A tyrosine, set in a loop between a tryptophan and an arginine, is the landmark of this site on our target, a probable nicotinate-nucleotide adenylyltransferase from Thermotogae. The binder is a nanobody. None of these designs has been made or tested; structures and binding effects alike are predictions.

Target: MSSNTDCRYGIFGGTFDPVHNGHLIVATTALEALGLDKLYVVPAYVQPLKAGRSVAEFRIRLEWLQRSFCGNERIEVSAVESQFDSYSYTLLTVEHYSRLHDSKPFLLIGADSLKSFDRWYRYRQLLNSANLAVYPRNGIDISCELQRLGISSGFSVLSEVPVVEISSSVIRKRCSAGLSLNGFVPCVISDEVYQHYKK

Starting binder: QVQLVESGGGLVQAGGSLRLSCAASRSTSSIGQMGWYRQAPGKQRELVADIFSNGRTDYADSVKGRFTIARDNAKNTAYLQMNSLKPEDTAVYYCNAHPASDGGPGLWGQGTQVTVSS

Co-folded model of the target and the binder:
């Protein structure tokens, strides 16, 4: 029997600009709550620019992830979206791993992402291609958002995952204000993160 | 505001050819995917062809070998060359485009009628 056809695995996508301890907590607790054999942490290769701000380079974000998730054999940081070159669509990442494992992934998303989920590339096809796994975020009514999207099945609500109030924008603001990152990002990347965003 | 400007539809006899074009205007975002769907009366809208900014293409089985999609990234314009047209290709053809990431909404054109007479 091939273990690839029976693998329970997840995909945790995001910009990770930068990665922070909230991401680590979510990844660890979701892996446990879903009983996953493997979790792929997948930084986006291409992200929309916000006015007046650029996202840290993919190689830097990837390296920070690799150092932050070191030591957990069930968590793999994946550069797969760089293979698409000039676009980053979650559906294509899901399809890539579905072919590799010959099974559907759990797609791990924060509750805040539900607000814009219907803007995702072919989001209805994505819903048929993955088991949606939603972790809580403060101020988001998951049931309400799922109803708005017309999603009645094929999802899990991960109530066991702690609500973590850390965001990458908070990290970037702390850096520009000269404030400590202790407790916010893994120590192994803290100095580099601070130097990157301090200005 | 981003809009899709479509052109190229019309009436053609079976065995003939048409070329559709679709340009994204006033875009502030990179366009990762452009393509066409079609919808015949009483049927669901179906994918015809996609082209991505890296040149990758994907075609519905029913049009492979007859239709070719191409793209000019600098102009954010896609072209669909439709050869050896059959009456079953008769439909409204909708241009579709998506930003290079999941961060913004997909765009749809208003549609162009293609009619293939026998």
């Amino acid at each position: 029997m091939s273990s690839n056809t029976d693998c329970r695995y997840g995909i945790f996508g995001g910009t990770f600009d930068p990665v922070h301890n909230g991401h680590l907590i979510v990844a660890t607790t979701a892996l446990e709550a879903l009983g996953l054999d493997k979790l792929y942490v997948v930084p986006a290769y291409v992200q929309p620019l916000k006015a007046g701000r650029s996202v840290a380079e993919f190689r830097i974000r990837l390296e920070w992830l690799q150092r932050s998730f070191c030591g957990n054999e069930r968590i793999e940081v994946s550069a797969v979206e760089s293979q698409f070159d000039s676009y980053s669509y979650t559906l294509l990442t899901v399809e890539h791993y579905s072919r590799l494992h010959d099974s559907k992934p759990f797609l791990l998303i924060g509750a805040d992402s539900l607000k814009s989920f219907d803007r995702w590339y072919r989001y209805r096809q994505l819903l048929n291609s993955a088991n949606l796994a939603v972790y809580p975020r403060n101020g988001i009514d998951i049931s309400c958002e799922l109803q708005r999207l017309g999603i009645s099945s094929g999802f899990s609500v991960l109530s066991e995952v702690p609500v973590v109030e850390i965001s990458s924008s908070v990290i970037r603001k702390r850096c520009s204000a000269g404030l400590s990152l202790n407790g916010f990002v893994p120590c192994v990347i803290s100095d580099e993160v601070y130097q990157h965003y301090k200005k | 505001q981003v809009q899709l400007v479509e052109s190229g539809g019309g009436l053609v006899q079976a065995g003939g050819s048409l070329r559709l074009s679709c340009a994204a205007s006033r875009s502030t975002s990179s366009i990762g995917q452009m393509g066409w769907y079609r919808q015949a009366p009483g049927k669901q809208r179906e994918l015809v062809a996609d082209i991505f900014s890296n040149g990758r293409t994907d075609y519905a089985d029913s049009v492979k070998g007859r239709f070719t999609i191409a793209r000019d990234n600098a102009k954010n314009t896609a072209y669909l060359q439709m050869n050896s047209l059959k009456p079953e290709d008769t439909a409204v053809y909708y241009c579709n485009a998506h930003p290079a990431s999941d961060g913004g909404p997909g765009l749809w054109g208003q549609g162009t009628q293609v009619t293939v007479s026998s």

Numbering runs sequentially along each chain, without an antibody scheme. Mutations are always in the binder, and each step is compared with the baseline, the best design so far.

## Step 1: Positions 33, 98 and 104

Honestly, the mutant with glutamine 33 to methionine, histidine 98 to aspartate and glycine 104 to aspartate looks like a large step backward in predicted binding. Originally, Gln33 in CDR1 and His98 in CDR3 both rest against target Tyr89 and Tyr121, the landmark. The mutant has no reliable pose. Exchanging a ring for a charge may hurt, but we cannot separate the mutations.

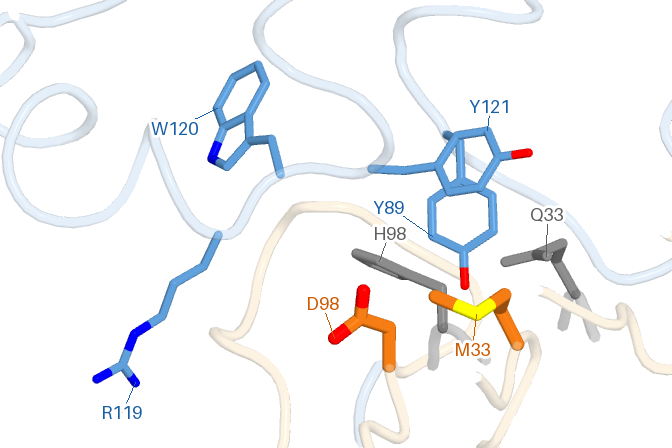
Histidine 98 to aspartate and glutamine 33 to methionine, with old side chains gray, new ones orange, and target Tyr89, Arg119, Trp120 and Tyr121 blue. The close-ups each come from a single predicted structure, whose polar contacts are dashed; some don't hold up in repeat predictions, and the text doesn't count them.

## Step 2: Positions 50 and 104

With aspartate 50 to tyrosine and glycine 104 to lysine, predicted association deteriorates sharply. Asp50 in CDR2 hydrogen-bonds to target Tyr121 and forms a salt bridge with Arg122. A bulky, neutral tyrosine cannot supply that charge, which may help explain why no convincing complex emerges.

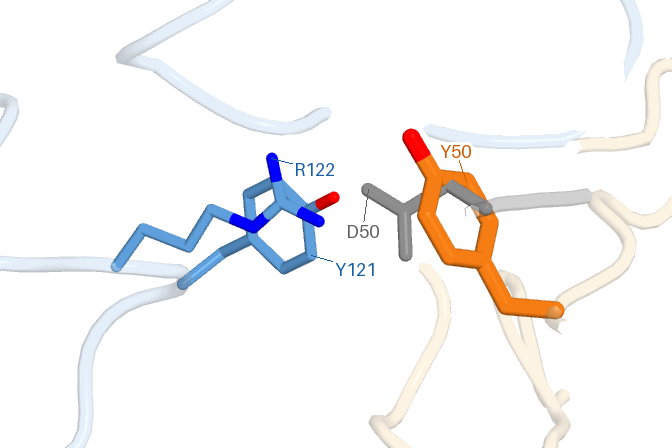
Aspartate 50 to tyrosine, near target Tyr121 and Arg122.

## Step 3: Positions 53 and 98

If we mutate serine 53 to isoleucine and histidine 98 to glutamine, binding is expected to go far down. Isoleucine lacks the hydroxyl of Ser53, which hydrogen-bonds to target Ser86, and glutamine offers no ring to the target's tyrosines. The pose becomes uncertain, and either change could be responsible.

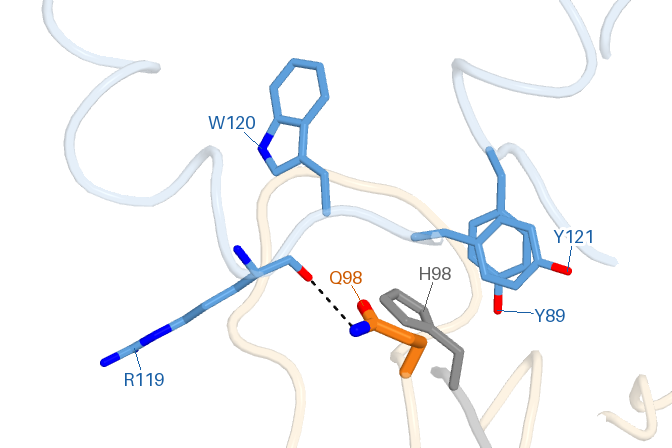
Histidine 98 to glutamine, near target Tyr89, Arg119, Trp120 and Tyr121.

## Step 4: Positions 33, 100 and 104

Per the model, binding after glutamine 33 to valine, alanine 100 to proline and glycine 104 to leucine moves upward. Val33 preserves glutamine's contacts. Pro100 shifts from target Tyr87 to Val46 and keeps the backbone bond to Ser88. Leu104 reaches target Pro48 and Lys50, where glycine merely grazed Arg119. Added nonpolar contact and a stiffer CDR3 are plausible reasons, and all three mutations enter the baseline.

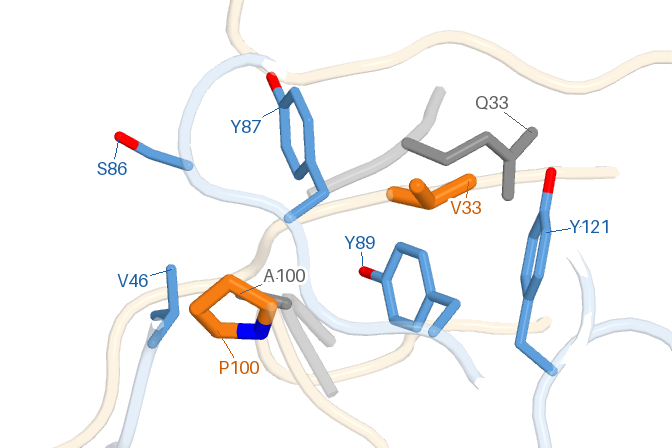
Alanine 100 to proline and glutamine 33 to valine, near target Val46, Tyr87, Tyr89 and Tyr121.

## Step 5: Positions 29 and 105

What serine 29 to isoleucine and proline 105 to tyrosine do, basically, is reduce predicted binding. Position 29 stays peripheral. Tyr105 keeps proline's contact with target Arg119 and adds Ser116, but binder Val33 loses its backbone bond to target Tyr89, and binder Leu104 leaves target Lys50. The local gain may come at the expense of fit elsewhere.

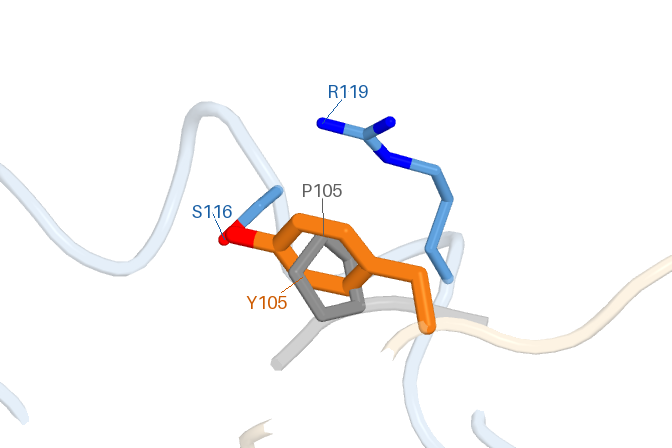
Proline 105 to tyrosine, near target Ser116 and Arg119.

## Step 6: Positions 29 and 53

The mutant with serine 29 to phenylalanine and serine 53 to isoleucine looks like an improvement in the model. The local contacts do not explain it: Phe29 has no lasting partner, and Ile53 gives up serine's hydrogen bonds to target Tyr87. Elsewhere, binder Phe52 gains target Leu92, while the salt bridges to Arg122 disappear. Both mutations are carried forward. Since Ile53 is tolerated here, suspicion for step 3 shifts toward losing His98.

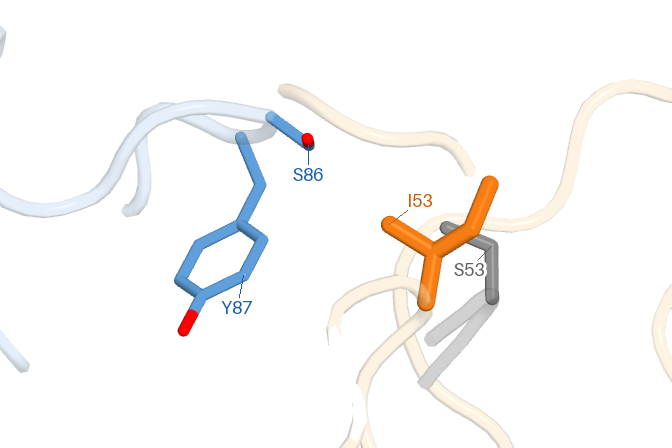
Serine 53 to isoleucine, near target Ser86 and Tyr87.

## Step 7: Positions 56, 101 and 103

With arginine 56 to serine, serine 101 to aspartate and glycine 103 to histidine, modelled association seems to deteriorate badly. These positions touch the target lightly at most, before and after. However, binder His98 loses its hydrogen bonds to the backbone of target Arg119 and Tyr121, suggesting an indirect disturbance of CDR3.

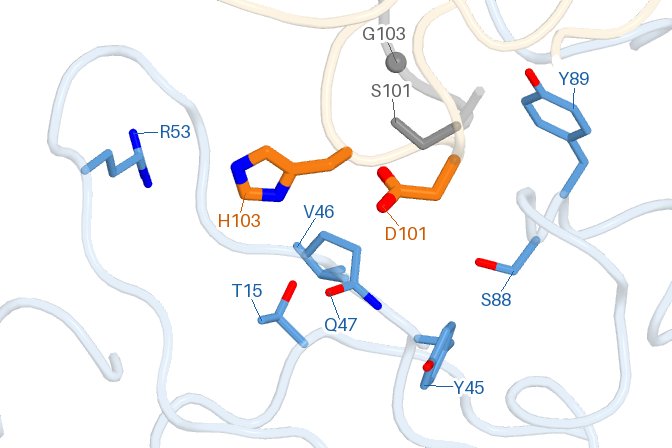
Serine 101 to aspartate and glycine 103 to histidine, near target Thr15, Val46, Ser88 and Tyr89.

## Step 8: Position 99

If proline 99 to phenylalanine is applied, predicted binding goes down. The backbone bond to target Tyr89 survives, but the new ring finds no partner, and binder His98 loses its bond to the backbone of target Tyr121. Proline probably serves by shaping the loop.

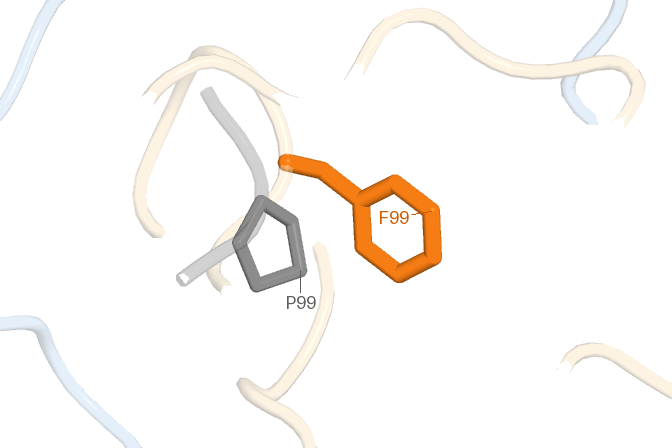
Proline 99 to phenylalanine, with no target residue close enough to draw.

## Step 9: Positions 52, 54 and 102

Computed binding after phenylalanine 52 to isoleucine, asparagine 54 to aspartate and aspartate 102 to leucine moves steeply downward. In the baseline, Phe52 nestles among target Tyr87, Tyr89, Leu92 and Tyr121, and Asn54 bonds to Tyr87. Binder Asp102 hydrogen-bonds to target Thr90 and the Tyr121 backbone, which a leucine side chain cannot do. With no dependable pose, the blame remains unassigned.

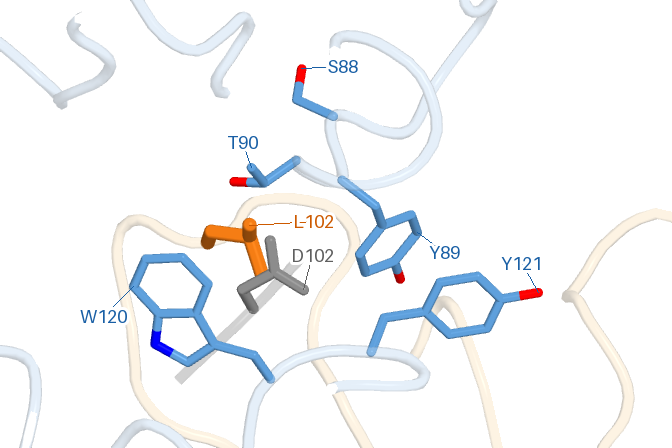
Aspartate 102 to leucine, near target Tyr89, Thr90, Trp120 and Tyr121.

## Step 10: Positions 54, 103 and 105

What asparagine 54 to glycine, glycine 103 to arginine and proline 105 to asparagine do is greatly reduce predicted binding. Gly54 gives up target Tyr87, Arg103 finds target Gly14, and Asn105 stays against target Arg119. Removing a side chain from CDR2 and a proline from CDR3 may loosen both loops.

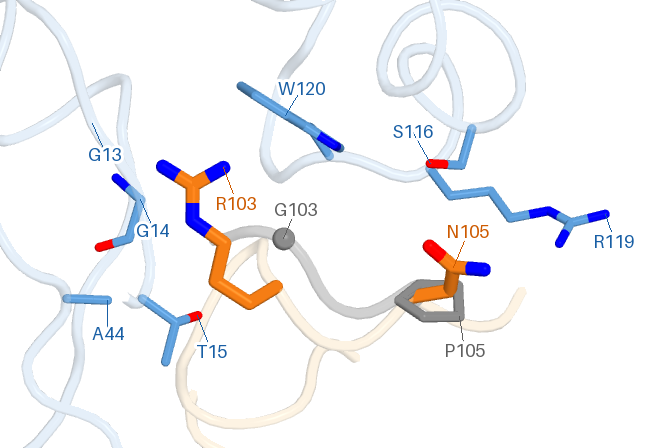
Glycine 103 to arginine and proline 105 to asparagine, near target Gly14 and Arg119, with the old binder laid onto the new pose.

## Step 11: Position 52

Honestly, the phenylalanine 52 to tryptophan mutant looks like a step backward in the prediction. Tryptophan adds a hydrogen bond to target Tyr121 but loses Tyr89, and neighboring binder Asn54 comes away from target Tyr87. The smaller ring appears to fit this aromatic cluster better.

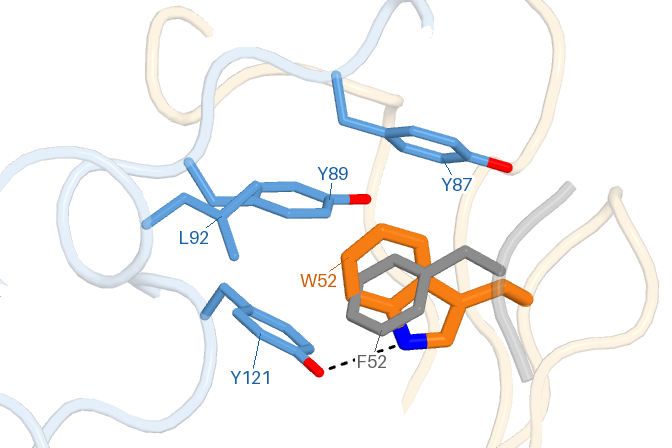
Phenylalanine 52 to tryptophan, among target Tyr87, Tyr89, Leu92 and Tyr121.

## Step 12: Positions 98 and 99

With histidine 98 to aspartate and proline 99 to tryptophan, predicted association falls away severely, leaving no trustworthy pose. Histidine both lies against the target's tyrosines and bonds to nearby backbone, a combination aspartate is unlikely to match. Losing Pro99, costly alone in step 8, may contribute too.

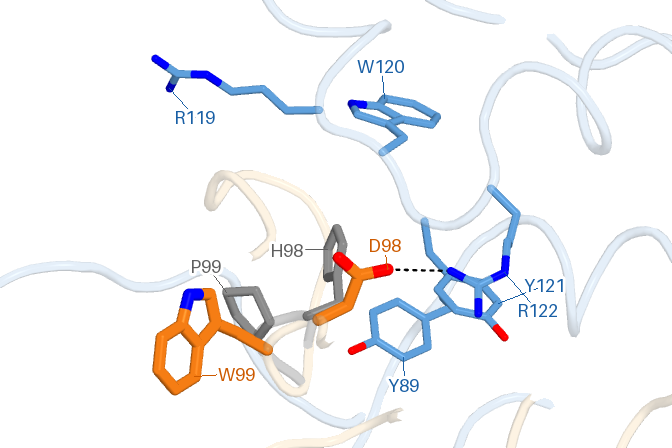
Histidine 98 to aspartate and proline 99 to tryptophan, near target Tyr89, Arg119 and Tyr121.

## Step 13: Positions 32, 53 and 102

If we apply glycine 32 to aspartate, isoleucine 53 to alanine and aspartate 102 to asparagine, expected binding drops heavily. Asp32 presses against target Tyr87, and Ala53 loses isoleucine's slight contact. Asn102 keeps target Thr90 but trades Trp120 and Tyr121 for Ser88. Binder Phe52 also leaves target Tyr89, Leu92 and Tyr121, so the aromatic core seems disrupted.

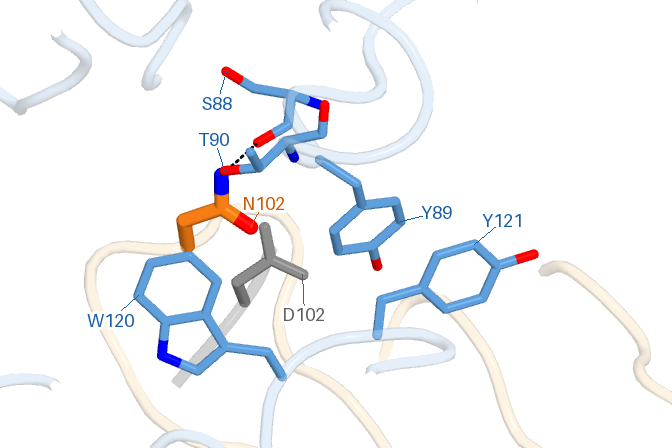
Aspartate 102 to asparagine, near target Ser88, Thr90, Trp120 and Tyr121.

## Step 14: Position 105

Per the model, binding after proline 105 to aspartate moves far downward. Aspartate retains the contact with target Arg119 and even adds a salt bridge, so contacts do not explain the result. Every replacement here accompanies a loss, suggesting that proline's backbone constraint matters.

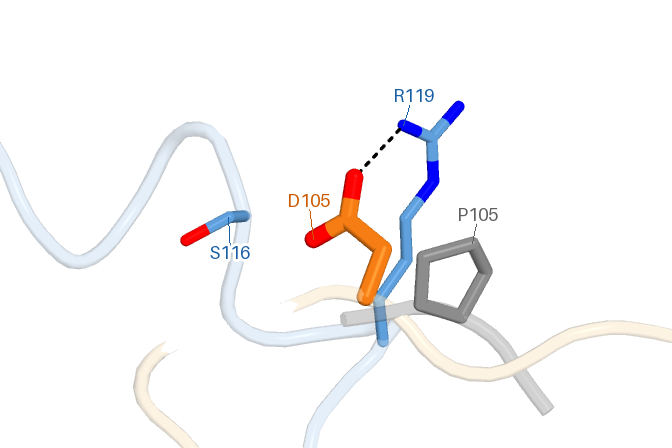
Proline 105 to aspartate, near target Ser116 and Arg119.

## Step 15: Position 54

What asparagine 54 to leucine does, basically, is boost predicted binding. Asparagine touches and hydrogen-bonds to target Tyr87; leucine gives up the bond but spreads across Tyr45, Asp85, Ser86 and Tyr87. Binder Arg56 gains a backbone bond with target Asp85, although binder Pro100 loses its own with target Ser88. Broader nonpolar coverage probably outweighs the lost bonds, and Leu54 joins the baseline.

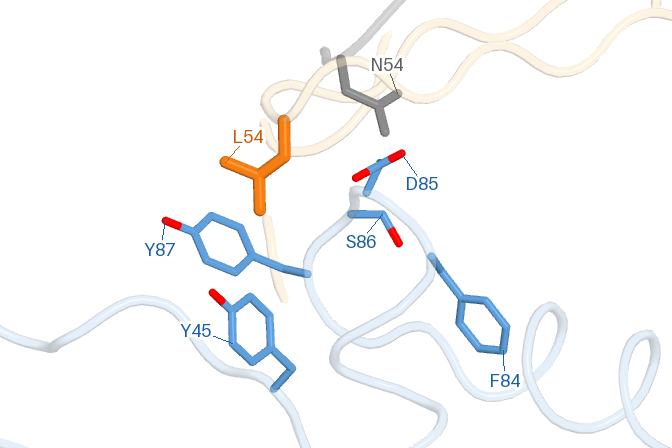
Asparagine 54 to leucine, near target Tyr45, Asp85, Ser86 and Tyr87.

## Step 16: Positions 30, 50 and 104

The mutant with serine 30 to aspartate, aspartate 50 to lysine and leucine 104 to isoleucine looks like a major setback in predicted binding. In the baseline, Ser30 hydrogen-bonds to target Gln47 and Asp50 to target Tyr121, while Leu104 only brushes the target. The mutant cannot be placed reliably. A positive lysine near target Arg122 is a plausible cause, though not an isolated one.

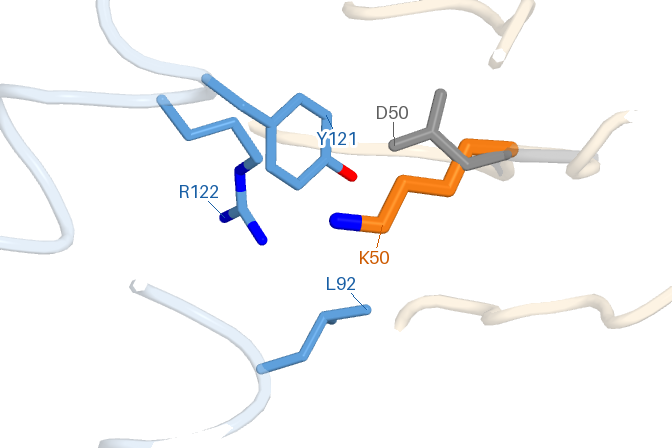
Aspartate 50 to lysine, near target Leu92, Tyr121 and Arg122, with the variant laid onto the earlier design's pose.

## What this target wants

The best design comes from step 15 and carries Phe29, Val33, Ile53, Leu54, Pro100 and Leu104. It has a confidently modelled interface and is predicted to bind far better than the start.

Final binder: QVQLVESGGGLVQAGGSLRLSCAASRSTFSIGVMGWYRQAPGKQRELVADIFILGRTDYADSVKGRFTIARDNAKNTAYLQMNSLKPEDTAVYYCNAHPPSDGLPGLWGQGTQVTVSS

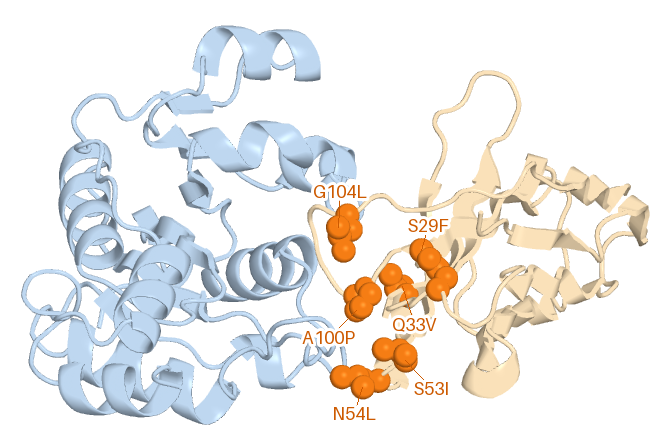
The final complex, with the target pale blue, the binder pale orange, and side chains that differ from the start as orange spheres.

The predictions favor covering target Tyr89 and Tyr121 with binder Val33, Phe52 and His98, with phenylalanine preferred over tryptophan at 52. They also favor a nonpolar leucine at binder position 54, against target Tyr45 and the loop from Asp85 to Tyr87. This is the only gain traced to a single mutation.

Around that packing, the favored designs keep specific polar partners: binder Asp50 for target Tyr121, His98 for the backbone of target Arg119 and Tyr121, and Asp102 for target Thr90 and the Tyr121 backbone. The evidence for these comes only from combined mutations.

Finally, the predictions argue against replacing binder Pro99 or Pro105, and against bulk or positive charge at position 50. They give little reason to chase salt bridges with target Arg119 or Arg122, since several weaker-scoring designs gain them. A close fit to the tyrosines, held by well-shaped loops, appears to matter more.